# Designing a minibinder for a winged helix-turn-helix regulator

The target is a winged helix-turn-helix transcriptional regulator from Actinomycetota.

Target sequence: MPQTDEIARVAALFKLMSDPTRTRLLYALLEAGELYVSDLAATTGTSESTVSQALRMLRASGIVTGRRDGRKIWYRLSDEHVRELLNVTLEHTHHHPGDEDPA

Starting binder: MAGSFRRLLRSLEGSSDEDLAAMGRYALFVLRAGREGTEDEAEERLEEFRRYAERRGSPPLTNFQNFLKNLVEVYRERRARAAAAQ

Here is the predicted structure of the unmutated complex.
């Protein structure tokens, strides 16, 4: 039963990340910290309607949270495990200026 | 926590469950491809994984394969940005 919950959680996470828009949003939020819907649409090259729908899914899953600031909502990553996973996947792709052949 | 995720993938790779082992193997290969800039080769390997997932009829495998495909595209985009910024 506890193992079943853990497996279900992992399966749910990768189901969410199987969508290209949701994956791009997560990486955009990781890099920027917080973004409005319009910034996310511009960064991912998708419509604000599509971004809003993706954010609704991510928010319902507890992976993304919104903070109201005036008339706009700032979105950010709220799940520490997801943030760590995304960071790990990017640490191996870090390109430094002048990084040609370290050996 | 980078070691935690990498340890998880190695644990999957060593699993006696064929599907979990495949997940671990392809994920570790994709991470290496991001590091080494071999995204085209990773895409060829992910096509193998896609066919495997289809034969198994397993939504979790299909979802994971799609995630890995999305990750390869993130790697390509970051590489292109880095090259343009030089």

All structures and outcomes here are computed predictions, and none has been checked by experiment.

## Around target F14 and K15

Binder F64, on helix 4, rests against target F14. What does the mutation F64V do?

It scores above the start and becomes the working design. V64 still meets F14, although binder N63 loses contact with target S18. A smaller hydrophobic group may fit more comfortably beside the target's ring.

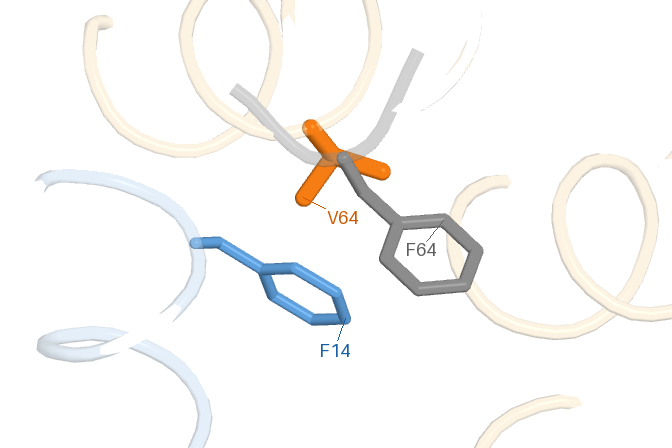
F64V beside target F14, with the old side chain gray, the new one orange and the target blue. Here and below, any dashes link polar atoms that lie close in one sampled model; the text follows the consensus of the predictions, so the two can differ.

Binder F5, on helix 1, touches target F14 and L85, while V74, on helix 4, meets target Y27. How do F5Y and V74M fare together?

The pair scores far below the working design and is dropped. Y5 leaves F14, lies against target L13, H81, E84, L85 and V88, and hydrogen-bonds to the H81 backbone. M74 adds target L90. Either larger side chain could fit poorly despite its wider reach.

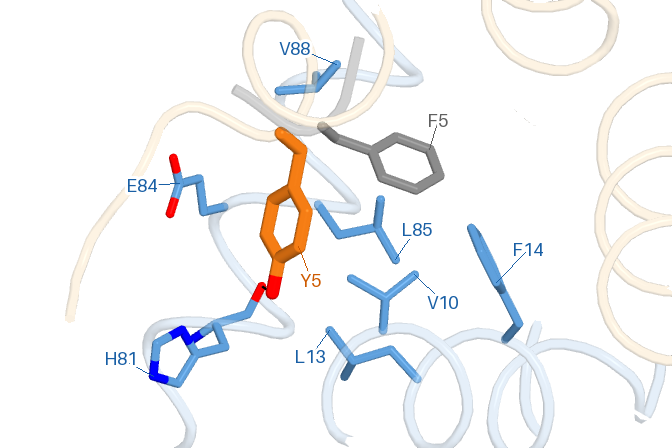
F5Y among target L13, F14, H81, E84, L85 and V88.

Binder N63 leans on target K15. What follows from N63S?

This round scores far below the working design, so asparagine stays. Serine only grazes target F14, K15 and S18, while binder M1 gains target E84. Serine is probably too short to fill the space.

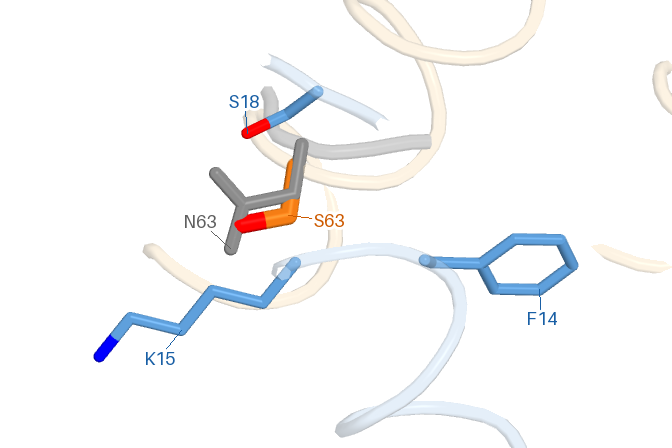
N63S near target F14, K15 and S18.

## Along binder helices 1 and 4

Binder L8 touches target V10, and binder E77 forms a salt bridge with target R24. What happens with L8H and E77W?

Together they score far below the working design, and neither is kept. H8 touches target E6 instead. W77 trades the salt bridge for target A28 and T43, hydrogen-bonding to the latter's backbone. The loss of a hydrophobic leucine or the bulk of tryptophan could be responsible.

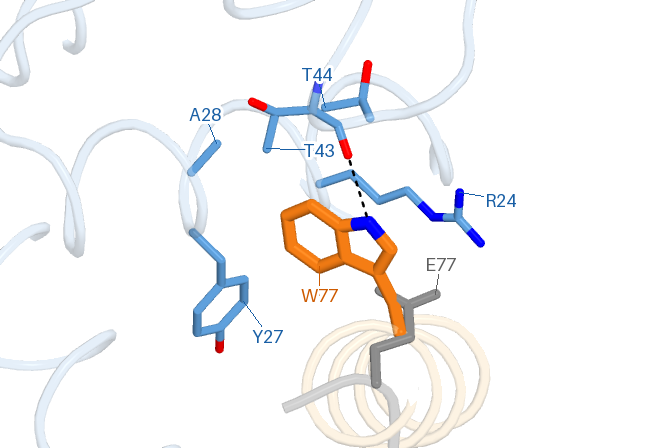
E77W with target R24, Y27, A28 and T43.

Binder R6 makes a salt bridge with target E91, while binder P60 has no lasting target contact. Where do R6L and P60M land?

They score above the working design, and both carry forward. L6 settles against target V88, M60 reaches target A11, and binder M23 now meets target F14. Added hydrophobic contact plausibly outweighs the lost charge pair, though neither mutation can be credited alone.

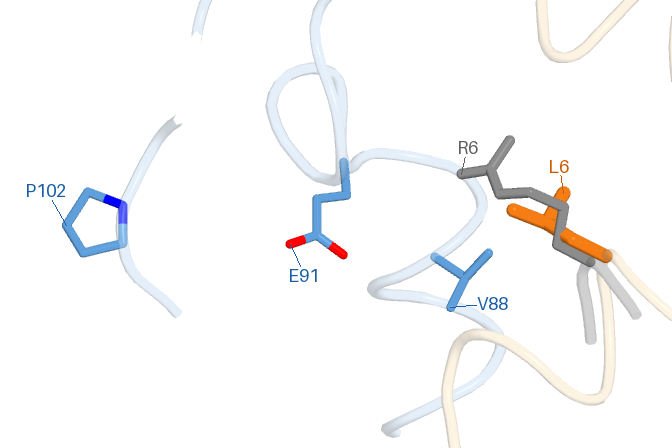
R6L near target V88 and E91.

Binder N63 now touches target K15 and S18, and binder V74 still meets target Y27. What is the effect of N63E with V74Y?

The variant scores far below the working design and is set aside. E63 retains only K15. Y74 keeps Y27, adds target L90 and hydrogen-bonds to target E31. Binder Y75 gains packing against target T89, but binder F5, L8 and L12 lose target F14, E6 and P2, respectively. Changes on helix 4 may be unsettling contacts around helix 1.

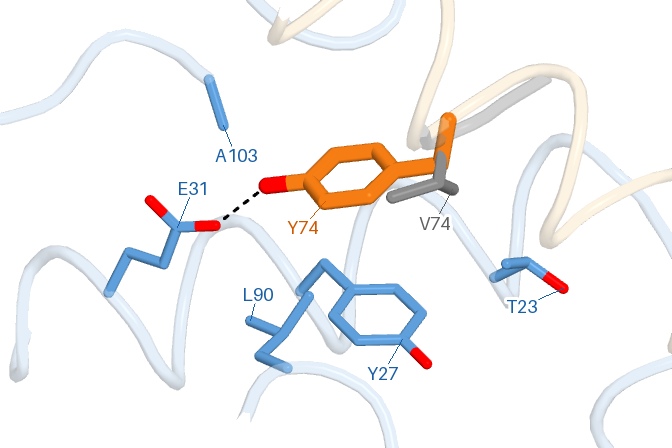
V74Y with target Y27, E31 and L90.

Binder R78 pairs with target E31 and lies against L90, a turn beyond the V74 contact with Y27. How do V74K and R78W compare?

They score far below the working design and are discarded. K74 still meets Y27, but W78 loses both partners and merely brushes target T93. Binder F67 gains target L85, and binder L8 loses target E6. The broken salt bridge and a charge at a hydrophobic contact are both plausible costs.

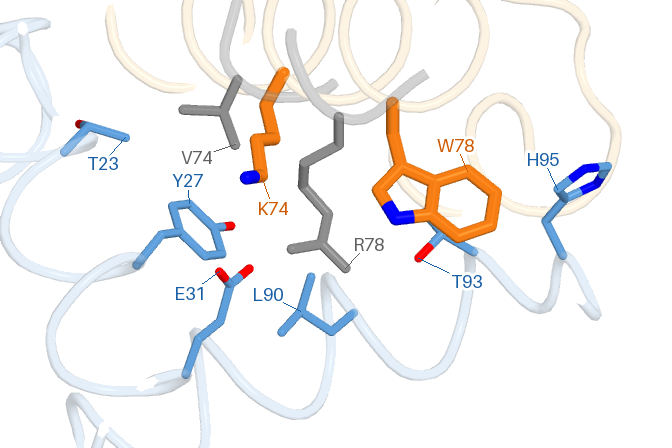
R78W and V74K near target Y27, E31, L90 and T93.

Binder N70 hydrogen-bonds to the backbone of target M17 and S18 and touches P20 and T23. What does N70R change?

Arginine scores far below asparagine, which remains. R70 still touches P20 and T23, but the backbone bonds disappear. Binder E77 also loses its bridge to target R24, and binder L12 leaves target P2. Asparagine's short amide probably has the reach and geometry this backbone requires.

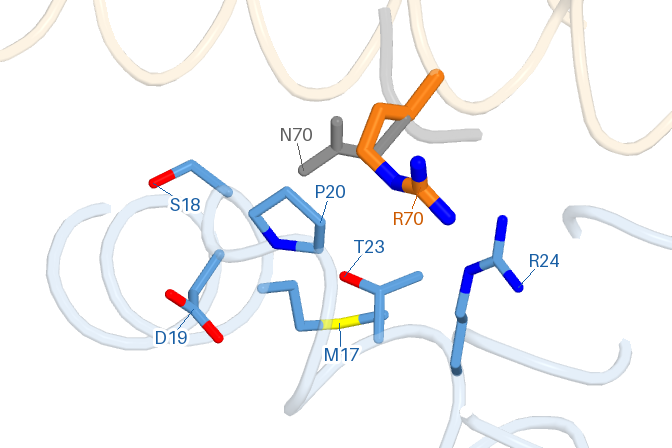
N70R beside target M17, S18, P20, T23 and R24.

## Binder helix 2 and its neighbors

Binder R35, on helix 2, rests on target H92, while R78 engages target E31 and L90. What comes of R35Y with R78Q?

The combination scores below the working design and is not adopted. Y35 preserves the H92 contact, whereas Q78 hardly reaches E31 or L90. Losing the positive charge at 78 is a likely cost, though R35Y may contribute.

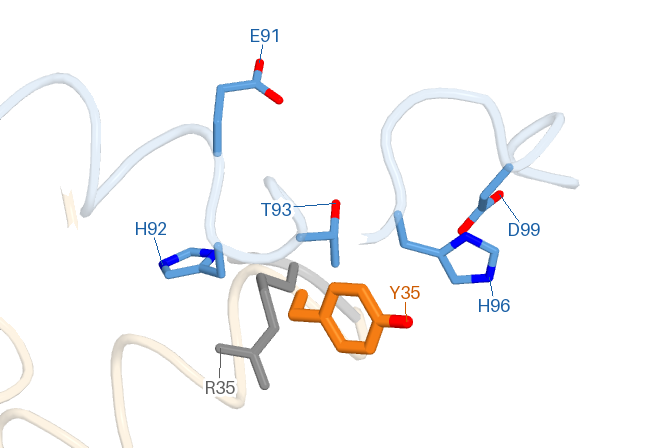
R35Y near target E91, H92 and T93.

Neither binder S4, on helix 1, nor A27, on helix 2, holds a stable target contact. What do S4R and A27V do?

This pair scores above the working design and joins it. R4 forms a salt bridge with target E6, and V27 meets target F14. Binder Y75 gains packing against target T89, while binder L12 loses target P2. The new charge pair, fuller burial of F14, or both may account for the gain.

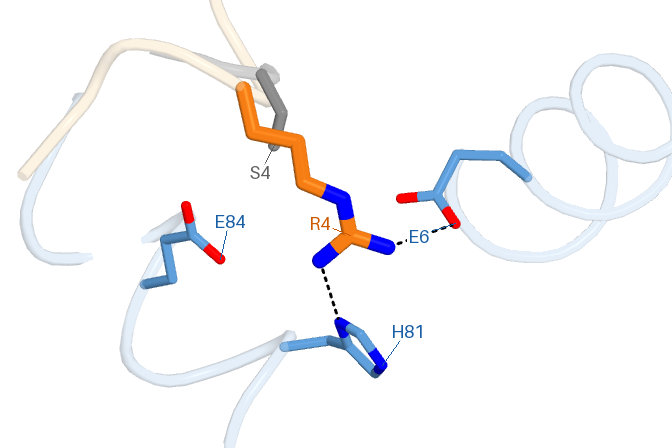
S4R with target E6, H81 and E84.

Binder L6 touches target V88, and binder F67 covers target F14 and M17. How does the design respond to L6Y and F67G?

It scores about level with the working design, which is retained. Y6 keeps V88, while G67 makes only faint contact and the binder shifts its pose. Binder L68 and L71 pick up F14 and M17, respectively. Binder F5 and M23 lose F14, and Y75 no longer packs against target T89. The rearrangement may compensate for the missing ring.

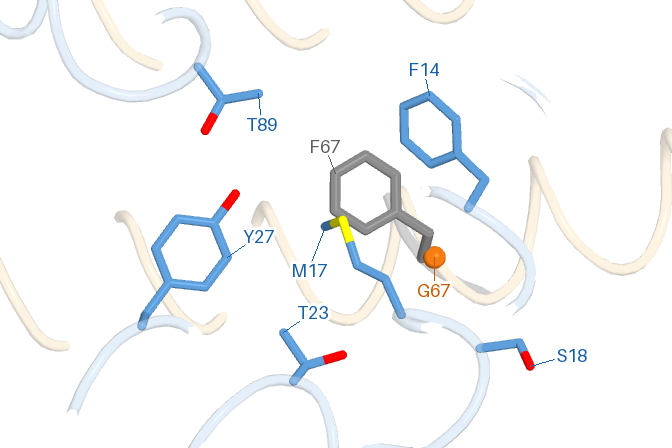
F67G near target F14, M17 and S18.

Binder L31, on helix 2, sits against target T89. What about L31E?

Glutamate scores below leucine, so leucine stays. The new side chain loses T89 and only skims target V88. A negative charge may be unwelcome on a target stretch that already carries E84 and E91.

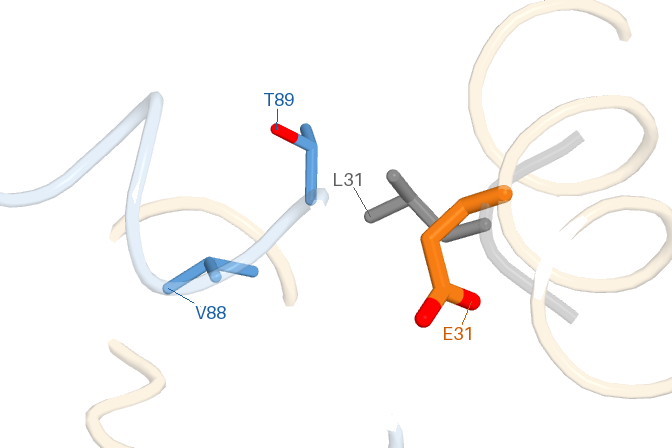
L31E beside target V88 and T89.

## Around target E31 and V88 to H94

Binder E77 bridges to target R24, and binder R78 bridges to target E31 while touching L90. What results from E77D and R78K?

The pair scores on a par with the working design and is not carried forward. D77 loses steady contact, but K78 keeps both partners and hydrogen-bonds to target H94. Binder Y75 moves its packing from target T89 to T93. The bridge at 77 may be dispensable, or the new contacts may offset its loss.

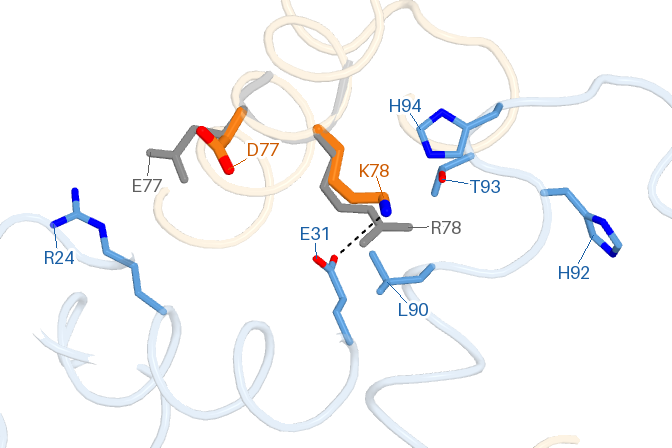
R78K and E77D with target R24, E31, L90 and H94.

Binder L31 still rests on target T89. How does L31R fare?

The two versions score about the same, and leucine remains. Arginine lies against target V88 and hydrogen-bonds to its backbone, while binder F5 and Y75 lose packing against target F14 and T89, respectively. Unlike glutamate, arginine can donate a hydrogen bond, which may repay the lost contacts.

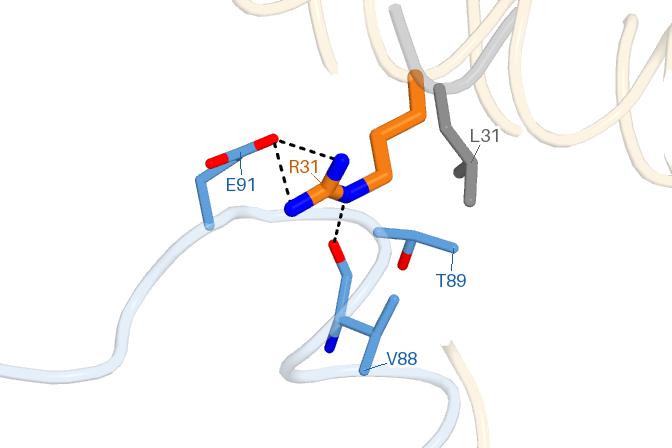
L31R near target V88, T89 and E91.

Binder A84, near the end of helix 4, has no persistent target contact. Does A84R matter?

It scores roughly even with the working design, which stays unchanged. R84 finds no steady partner either, presumably because it lies outside the interface.

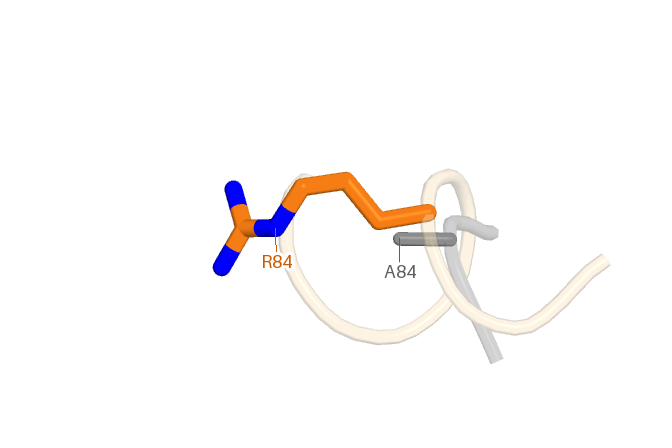
A84R, with no target residue close enough to draw.

Binder V64 touches target F14. Binder Y75 hydrogen-bonds to the backbone of target T89 and rests against T89 and H92. What do V64I and Y75H bring?

They score below the working design and are left out. I64 keeps F14, and H75 keeps the hydrogen bond but loses the packing. Binder M1 and M23 gain target H81 and V10, respectively. Tyrosine's larger ring may matter, or isoleucine may crowd F14.

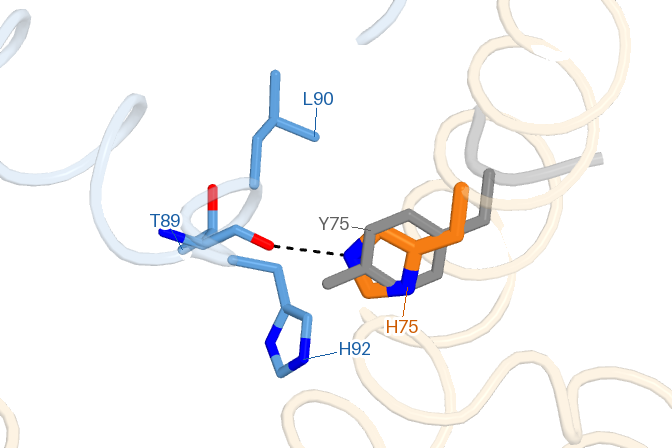
Y75H with target T89, L90 and H92.

## The whole interface

The best design carries S4R, R6L, A27V, P60M and F64V. It scores far above the start, and its interface is predicted with confidence.

Final binder: MAGRFLRLLRSLEGSSDEDLAAMGRYVLFVLRAGREGTEDEAEERLEEFRRYAERRGSPMLTNVQNFLKNLVEVYRERRARAAAAQ

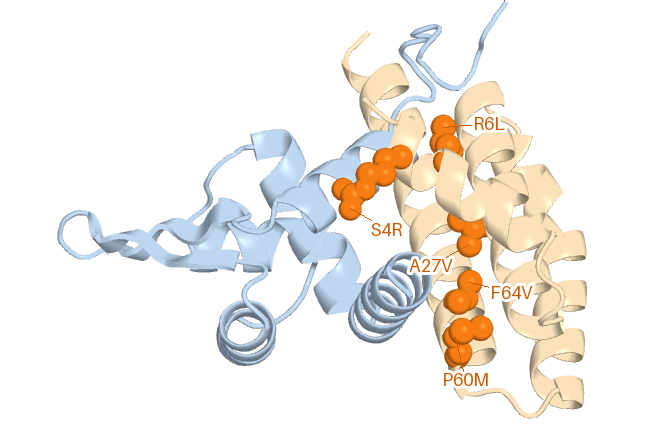
The final complex, with the target pale blue, the binder pale orange and side chains that differ from the start as orange spheres.

The predictions favor a hydrophobic cluster around target F14, supplied by binder F5, M23, V27, V64 and F67, with valine preferred to phenylalanine at 64. Binder L6 and M60 extend the nonpolar contact to target V88 and A11. Removing the F67 ring is tolerated alongside L6Y, but with a different pose.

Among polar residues, they favor asparagine at binder 63, beside target K15, and at 70, against the backbone of target M17 and S18. Paired mutations suggest, less firmly, positive charges at binder 4 and 78 for target E6 and E31, leucine at 8, compact valine at 74 and tyrosine at 75.

They disfavor serine at binder 63, arginine at 70 and glutamate at 31. Every variant that enlarges 74 or removes the charge at 78 also scores lower, always in company with another mutation, so those changes are best avoided even when they offer extra contacts.